# A nanobody against an actinomycete plasmid stabilization protein

The starting design is a 126-residue nanobody set against a plasmid stabilization system protein from Actinomycetes. Structures and binding effects are all evaluated in silico, not measured.

Target: MNYRIIWDDPAINAAARFLKDDPEGLQQVFAAVDLLAVDPRPIGTAEYGSPDLRRMHVGFYRVMYEITESTVTIMVMHLGRTG

Starting design: DVQLVESGGGLVQAGGSLRVSCAASGRTFSIYAMGWFRQAPGKEREFVAAIKWYTGSTYYADSVKGRFTISRDSAKNTVYLQMNSLKPEDTAVYYCAAELLTRYGDVDNPEDYDYWGQGTQVTVSS

Predicted complex (target, then binder):
Amino acid sequence: MNYRIIWDDPAINAAARFLKDDPEGLQQVFAAVDLLAVDPRPIGTAEYGSPDLRRMHVGFYRVMYEITESTVTIMVMHLGRTG
Amino acid sequence: DVQLVESGGGLVQAGGSLRVSCAASGRTFSIYAMGWFRQAPGKEREFVAAIKWYTGSTYYADSVKGRFTISRDSAKNTVYLQMNSLKPEDTAVYYCAAELLTRYGDVDNPEDYDYWGQGTQVTVSS
Repeated sequence: MNYRIIWDDPAINAAARFLKDDPEGLQQVFAAVDLLAVDPRPIGTAEYGSPDLRRMHVGFYRVMYEITESTVTIMVMHLGRTG
Repeated sequence: DVQLVESGGGLVQAGGSLRVSCAASGRTFSIYAMGWFRQAPGKEREFVAAIKWYTGSTYYADSVKGRFTISRDSAKNTVYLQMNSLKPEDTAVYYCAAELLTRYGDVDNPEDYDYWGQGTQVTVSS
């Protein structure tokens, strides 16, 4: 694992809410976020203003995250869901 | 805050089996992974096994692969370590630990675990 991952409090709280009615979907989100630790800019993610501020789609979920190369960290800033 | 309580340790003969448990309470929704580490007298704490909380992916130290099984009961916020074919070299205090979403990295690195149980003694006699 090349990067450590930090979930910001709003993203943790969103995940906790979504787990109540879609635990299987959140499993997919957690698995996809873990892969960012070895491949922080995977094919299919989009830049959101810079190459370090990115959006990833996992099923019905959108994950907004930021790469900080100086600390070798990924911060999950936002988790949203269509619906 | 997360609180961890181990149980199930004891004395067992070589070749025997034992199951240890770790019950988590508090802010358990923040758990990324639960791990088991062990420490024998005069030795450093070493990784034994871990399970990612939400995906169920499991990880084992080479020294225990095929003999130990980690599992979870998410309804009870509890992790189990089933230890089979026990050897005297498995004698140690076994610690449960939790790694949180607030900062996580490798599941086999004790420095990435924020909360630790008190430990439970496992003794394997020849």

Numbering runs sequentially along each chain, without an antibody scheme. The binder's CDR3 lies along a target strand, where binder Leu101 and Tyr104 form backbone hydrogen bonds with target Trp7 and Ile5. CDR1 and CDR2 cover the neighbouring helices: binder Phe29 and Tyr54 provide packing, while binder Tyr32 and Lys52 engage target Asp34. Each mutant is built on the best design so far, the parent, and compared with it.

## CDR3 and the target strand

The first mutant is L101W/R103V/Y104F/D112L. Binder Leu101 packs on target Trp7, Ile12 and Phe30, and Tyr104 hydrogen-bonds to target Trp7 and Asp34. Binder Arg103 and Asp112 both lie by target Arg4, the latter in a salt bridge. In this model, the substitutions appear to leave the binder far worse at binding. No reliable pose emerges, so the cause cannot be located.

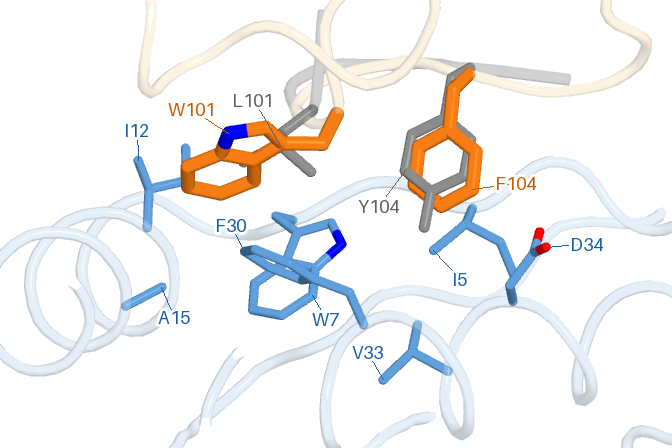
L101W and Y104F near target Trp7, Ile12, Phe30 and Asp34, with old side chains gray, new ones orange and target residues blue. In every panel, a dashed line is a polar contact in that particular model; the text follows the consensus of the predictions, so the two can differ.

G105N/D106G/D112E changes binder Gly105 and Asp106, which only graze the target's N-terminus, and lengthens the acid paired with target Arg4. Our model suggests that this greatly hinders recognition. The complex is too uncertain to read, though moving a glycine may alter the loop's shape.

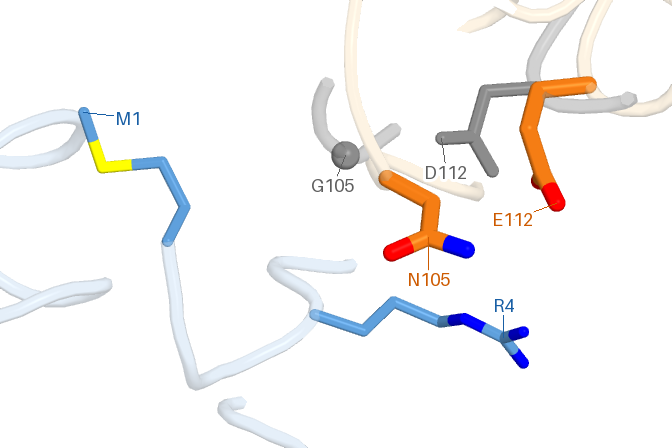
D112E and G105N beside target Met1 and Arg4.

Y54L/T102N/Y104I/D112Y replaces binder Tyr54, which rests on target Leu19 and Phe30, and Thr102, which skims the strand, along with Tyr104 and Asp112. Adding these substitutions should make binding much weaker. Again there is no dependable pose; losing two well-packed rings at once is a plausible cause.

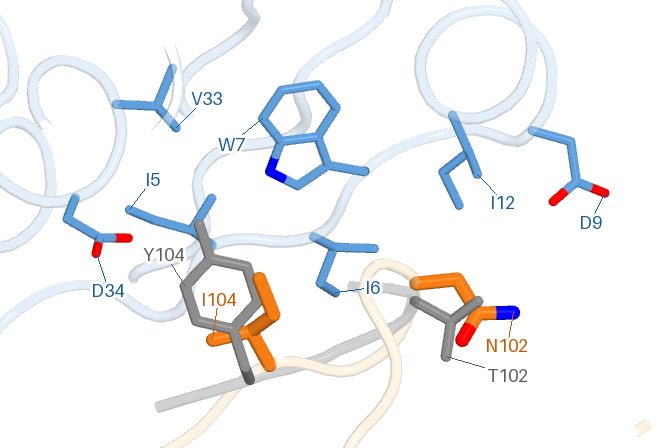
Y104I and T102N with target Ile5, Ile6, Trp7 and Asp34.

## The helical face and its strand border

S30I/G56D/R103Y changes binder Ser30 and Gly56, neither in steady contact, and Arg103, which packs on target Arg4 and Ile6. For this variant, the predicted strength of binding grows, and it becomes the parent. Binder Ile30 reaches target Ile12, Ala15, Ala16 and Leu19, while Asp56 stays free. Binder Tyr103 keeps the packing without the like charge, and Asp106 now pairs with target Arg4. Nonpolar burial and reduced repulsion probably outweigh the losses, which include binder Tyr104's bond to target Asp34.

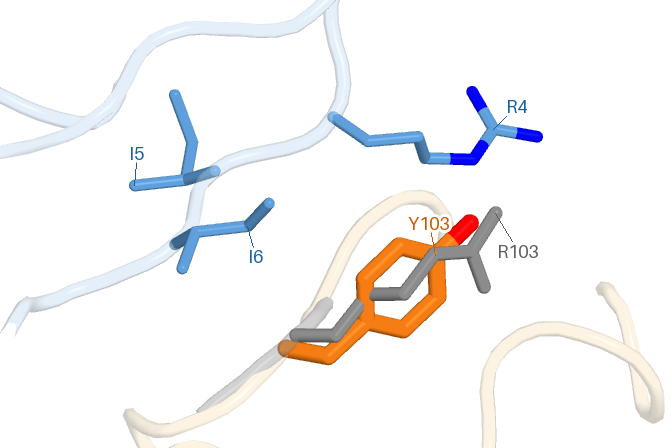
R103Y against target Arg4, Ile5 and Ile6.

Y32L/Y54W/Y104F alters three binder tyrosines: Tyr32, bonded to target Asp34; Tyr54, on target Leu19 and Phe30; and Tyr104, on the strand. These substitutions are predicted to weaken binding severely. No trustworthy pose results, so the missing hydroxyls and the larger ring at 54 are only suspects.

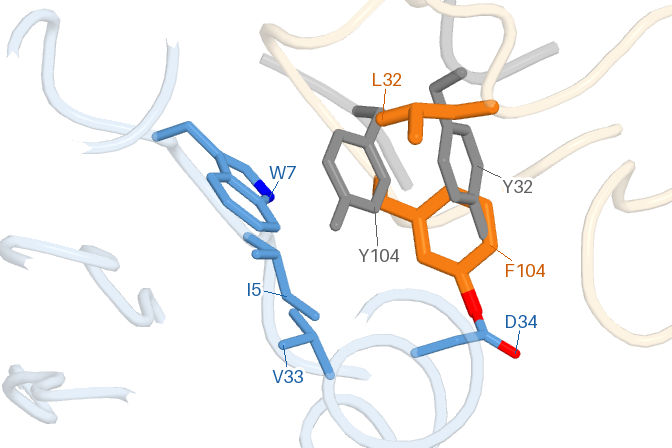
Y104F and Y32L near target Ile5, Trp7 and Asp34.

T55I/P110E changes binder Thr55, which packs on target Gln27 and Ala31, and Pro110, which has no steady partner. In this model, the pair appears to improve binding, and both are carried forward. Binder Ile55 packs on target Phe30 and Ala31 and makes a backbone hydrogen bond to Gln27, although binder Ile30 leaves target Ile12. With Glu110 making no lasting contact, the greasier side chain at 55 is the likelier contributor, but it is not tested alone.

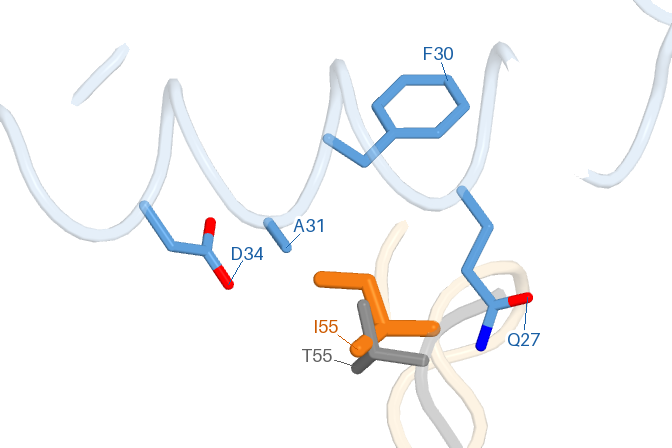
T55I among target Gln27, Phe30 and Ala31.

## Around target Trp7 and Ile6

L101Y/Y103W/Y104F changes binder Leu101 in the patch of target Trp7, Ile12 and Phe30, Tyr103 on target Arg4 and Ile6, and Tyr104 on target Ile5 and Trp7. Our model suggests that recognition suffers greatly. The pose shifts: binder Trp103 takes over Tyr104's site, Phe104 moves to target Arg4, and Tyr101 packs only on target Ile12. Two salt bridges to target Arg4 vanish. The bulkier rings may push the loop out of register.

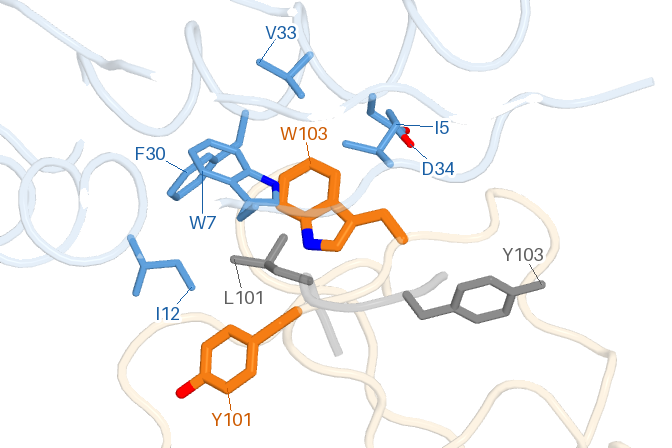
Y103W and L101Y with target Ile5, Trp7, Ile12 and Phe30, the old binder laid onto the new pose.

L101V/Y103M puts a shorter side chain in binder Leu101's patch and a flexible one in place of Tyr103 on target Arg4 and Ile6. The pair should make binding much weaker. Binder Met103 keeps both partners, but Val101 loses target Ile12 and the backbone bond to Trp7. Valine may be too short to fill the patch while staying paired with the strand.

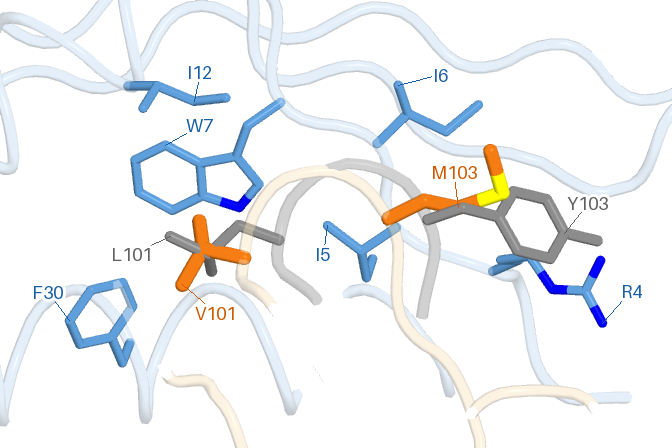
L101V and Y103M with target Arg4, Ile6, Trp7, Ile12 and Phe30.

E99M/L100P/Y103D/V107P changes three CDR3 residues without steady contacts, plus binder Tyr103 on target Arg4 and Ile6. Predicted binding strength shrinks sharply. Binder Asp103 forms a salt bridge with target Arg4 but gives up the packing, and Leu101 loses its backbone bond to target Trp7. The other new side chains find no partners, though the prolines may distort the loop.

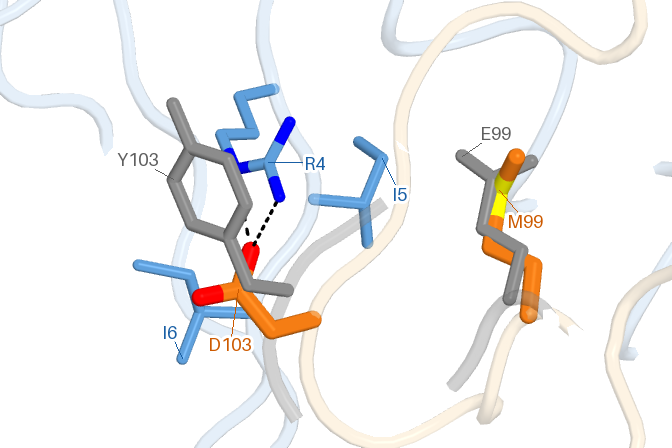
Y103D and E99M, shown with target Arg4, Ile5 and Ile6.

Y32M/L101D removes binder Tyr32's hydrogen bond to target Asp34 and places an acid in Leu101's nonpolar patch. The two substitutions weaken modelled binding drastically. In a shifted pose, binder Met32 merely brushes target Trp7, and Asp101 keeps its backbone bond but packs only on target Ile12. A charge among hydrophobic side chains is probably costly, as may be the lost hydroxyl.

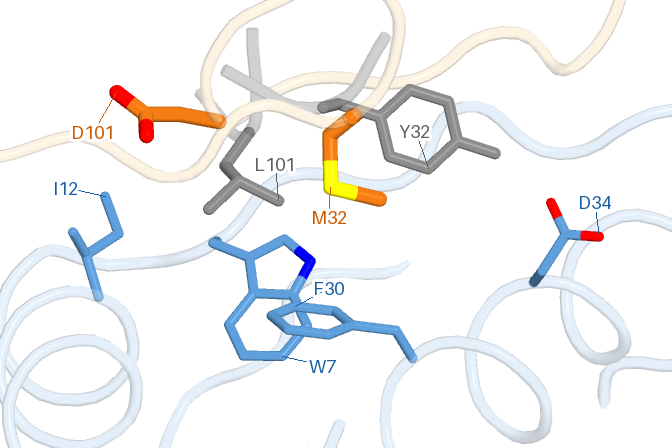
L101D and Y32M with target Trp7, Ile12, Phe30 and Asp34.

L101I/Y103L/N109D swaps binder Leu101 for its isomer, removes Tyr103's ring from target Arg4 and Ile6, and changes Asn109, which hardly reaches target Arg4. In this model, the mutant appears far worse at binding. Binder Ile101 keeps all three packing partners but, like valine, loses the backbone bond to target Trp7, so branching near the backbone may fit poorly. Binder Leu103 holds only target Ile6, and Asp109 finds no partner.

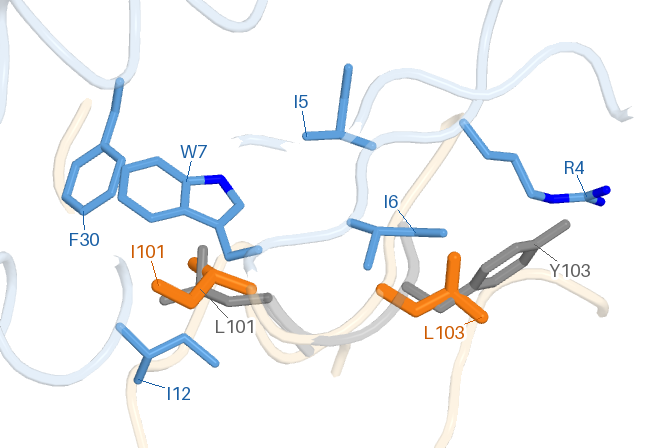
L101I and Y103L with target Arg4, Ile6, Trp7 and Phe30.

I55T/T102S/Y103D reverts binder Ile55, on target Phe30 and Ala31, trims the lightly contacting Thr102, and replaces Tyr103 on target Arg4 and Ile6. Our model suggests a large loss of recognition. Binder Thr55 retains only target Ala31, Ser102 takes over Leu101's backbone bond to target Trp7, and Asp103 again pairs with target Arg4. That salt bridge seems unable to offset the lost packing.

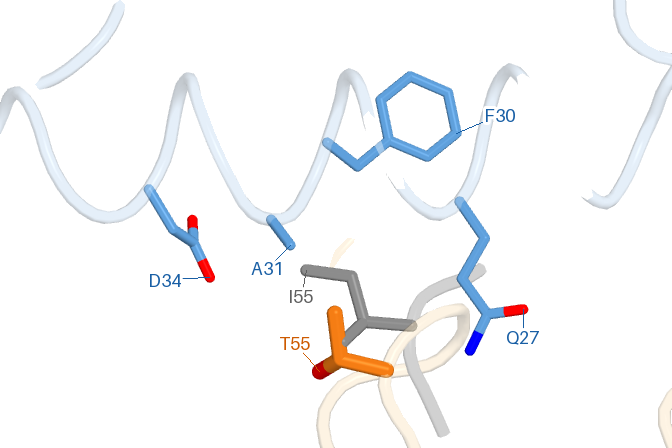
I55T beside target Gln27, Phe30 and Ala31.

## The target's N-terminus and nearby contacts

G105L/D106R enlarges binder Gly105, which grazes target Met1 and Arg4, and reverses the charge of Asp106, a salt-bridge partner of target Arg4. These changes should make binding weaker, though by less than the earlier losses. Binder Leu105 packs on target Asn2 and Arg4, while Arg106 has no steady contact. An unfavourable charge or a less flexible loop may outweigh the added packing.

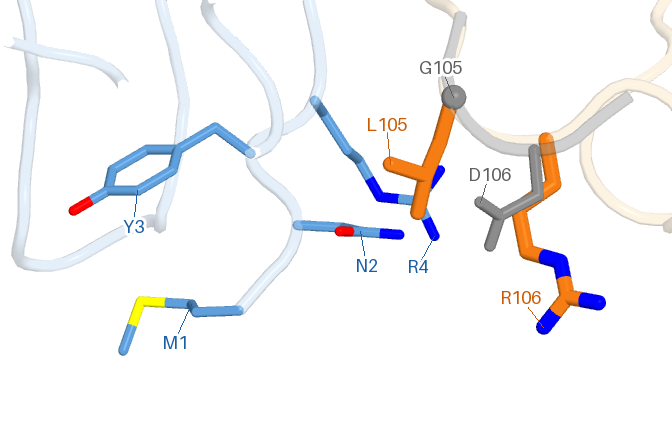
G105L and D106R along target Met1, Asn2, Tyr3 and Arg4.

L101F/G105Y puts rings in place of binder Leu101, in its nonpolar patch, and Gly105, by the target's N-terminus. For this variant, predicted binding strength falls steeply. Binder Phe101 keeps the backbone bond but loses target Ile12. Binder Tyr105 packs on target Asn2, Tyr3 and Arg4, while Asp106 loses its salt bridge. Extra contact at 105 apparently fails to compensate for a poorer fit nearby.

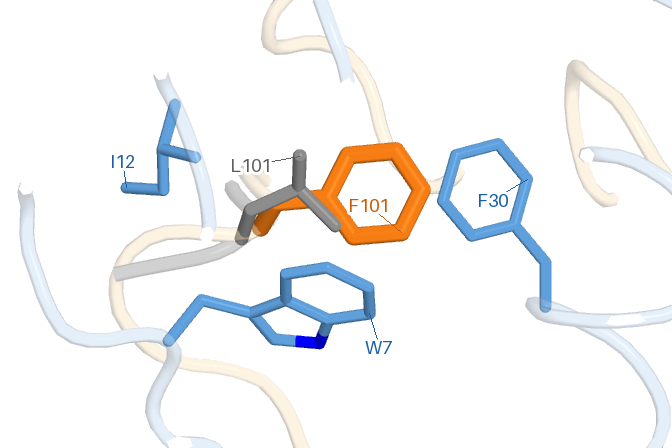
L101F against target Trp7, Ile12 and Phe30.

F29P/E99Q/D106T/D112P changes binder Phe29, on target Ile12 and Ala16, the non-contacting Glu99, and both aspartates paired with target Arg4. The set strengthens modelled binding and becomes the parent. Binder Pro29 and Gln99 have no steady contacts, Thr106 packs on target Asn2, Pro112 on Arg4, and Ile30 on Ala15, Ala16 and Leu19. Binder Glu111 holds a salt bridge to target Arg4. The contacts do not readily explain the gain; the prolines might steady the loops.

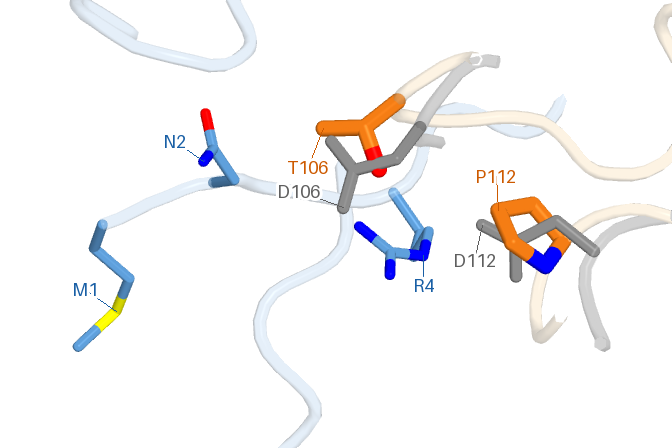
D106T and D112P near target Met1, Asn2 and Arg4.

## Across the helices and strand

I30L/K52F/Y54V/Y104E changes binder Ile30 and Tyr54 on the helices, Lys52 in its salt bridge with target Asp34, and Tyr104 on target Ile5 and Trp7. In this model, binding appears far worse. No credible pose is found, perhaps because contacts on both helices and the strand are disturbed together.

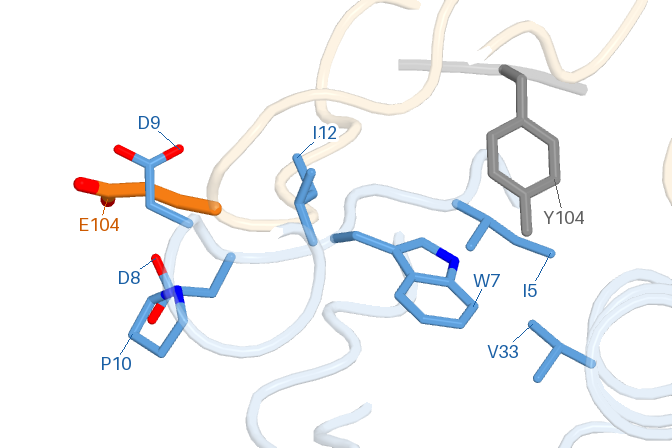
Y104E near target Ile5, Trp7 and Val33, the variant laid onto the earlier design's pose.

Y103F/Y104Q/G105R changes binder Tyr103 and Tyr104 along the strand and Gly105, just touching target Arg4. Our model suggests that recognition is badly hindered. Binder Phe103 and Gln104 preserve the old contacts, and Gln104 even bonds to target Asp34. However, binder Arg105 sits against target Arg4, Glu111 loses its salt bridge, and the backbone bond to target Trp7 passes from Leu101 to Thr102. Charge repulsion is a plausible contributor.

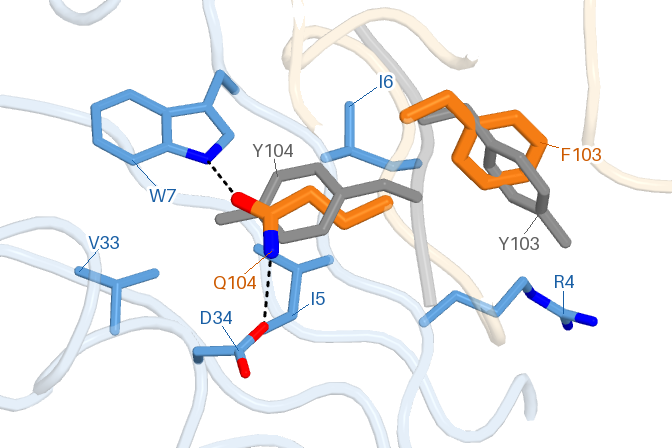
Y104Q and Y103F with target Arg4, Ile5, Ile6, Trp7 and Asp34.

L101Y/Y103R/Y104V replaces the three binder residues covering the target strand from Arg4 to Trp7. Together they should make binding much weaker. Binder Tyr101 keeps its packing, Arg103 has no steady contact, and Val104 packs only on target Ile5. Both positions 101 and 104 lose their backbone bonds, which probably loosens the whole loop.

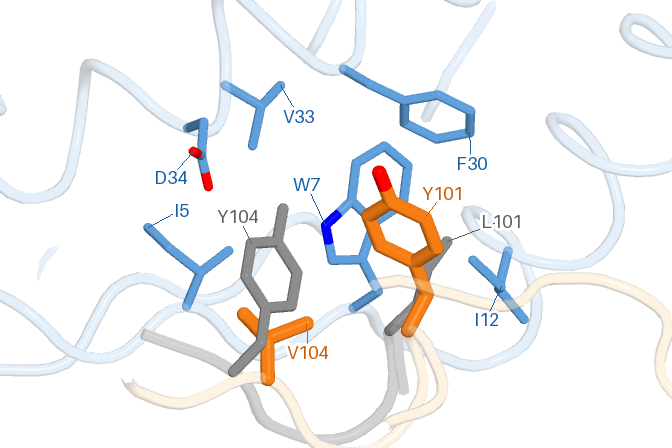
L101Y and Y104V with target Ile5, Trp7, Ile12 and Phe30.

## What the target wants

The best design carries S30I/G56D/R103Y, T55I/P110E and F29P/E99Q/D106T/D112P. It is predicted to bind far better than the start, with a confidently modelled interface.

Final design: DVQLVESGGGLVQAGGSLRVSCAASGRTPIIYAMGWFRQAPGKEREFVAAIKWYIDSTYYADSVKGRFTISRDSAKNTVYLQMNSLKPEDTAVYYCAAQLLTYYGTVDNEEPYDYWGQGTQVTVSS

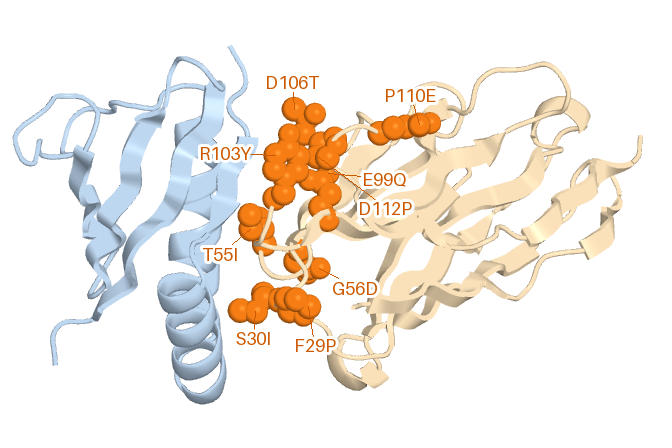
The final complex, target pale blue and binder pale orange, with side chains that differ from the start as orange spheres.

No substitution is tested alone, so these preferences are inferences. Along the strand, the predictions favor binder Leu101 and Tyr104, with backbone bonds to target Trp7 and Ile5 and side chains packed around Trp7. They also favor an uncharged ring, Tyr103, over target Arg4 and Ile6.

On the helices, they favor nonpolar cover: binder Ile30 on target Ala15, Ala16 and Leu19, Tyr54 on Leu19 and Phe30, and Ile55 on Phe30 and Ala31. Target Asp34 is met by a hydrogen bond from binder Tyr32 and a salt bridge from Lys52. For target Arg4, one acidic partner, binder Glu111, seems sufficient, with Pro112 and Thr106 packing at that end.

The predictions disfavor replacing binder Leu101, Tyr104 or Gly105, putting aspartate at 103, and placing positive charge near target Arg4. Added contacts seem to count for little when CDR3 loses its pairing with the strand.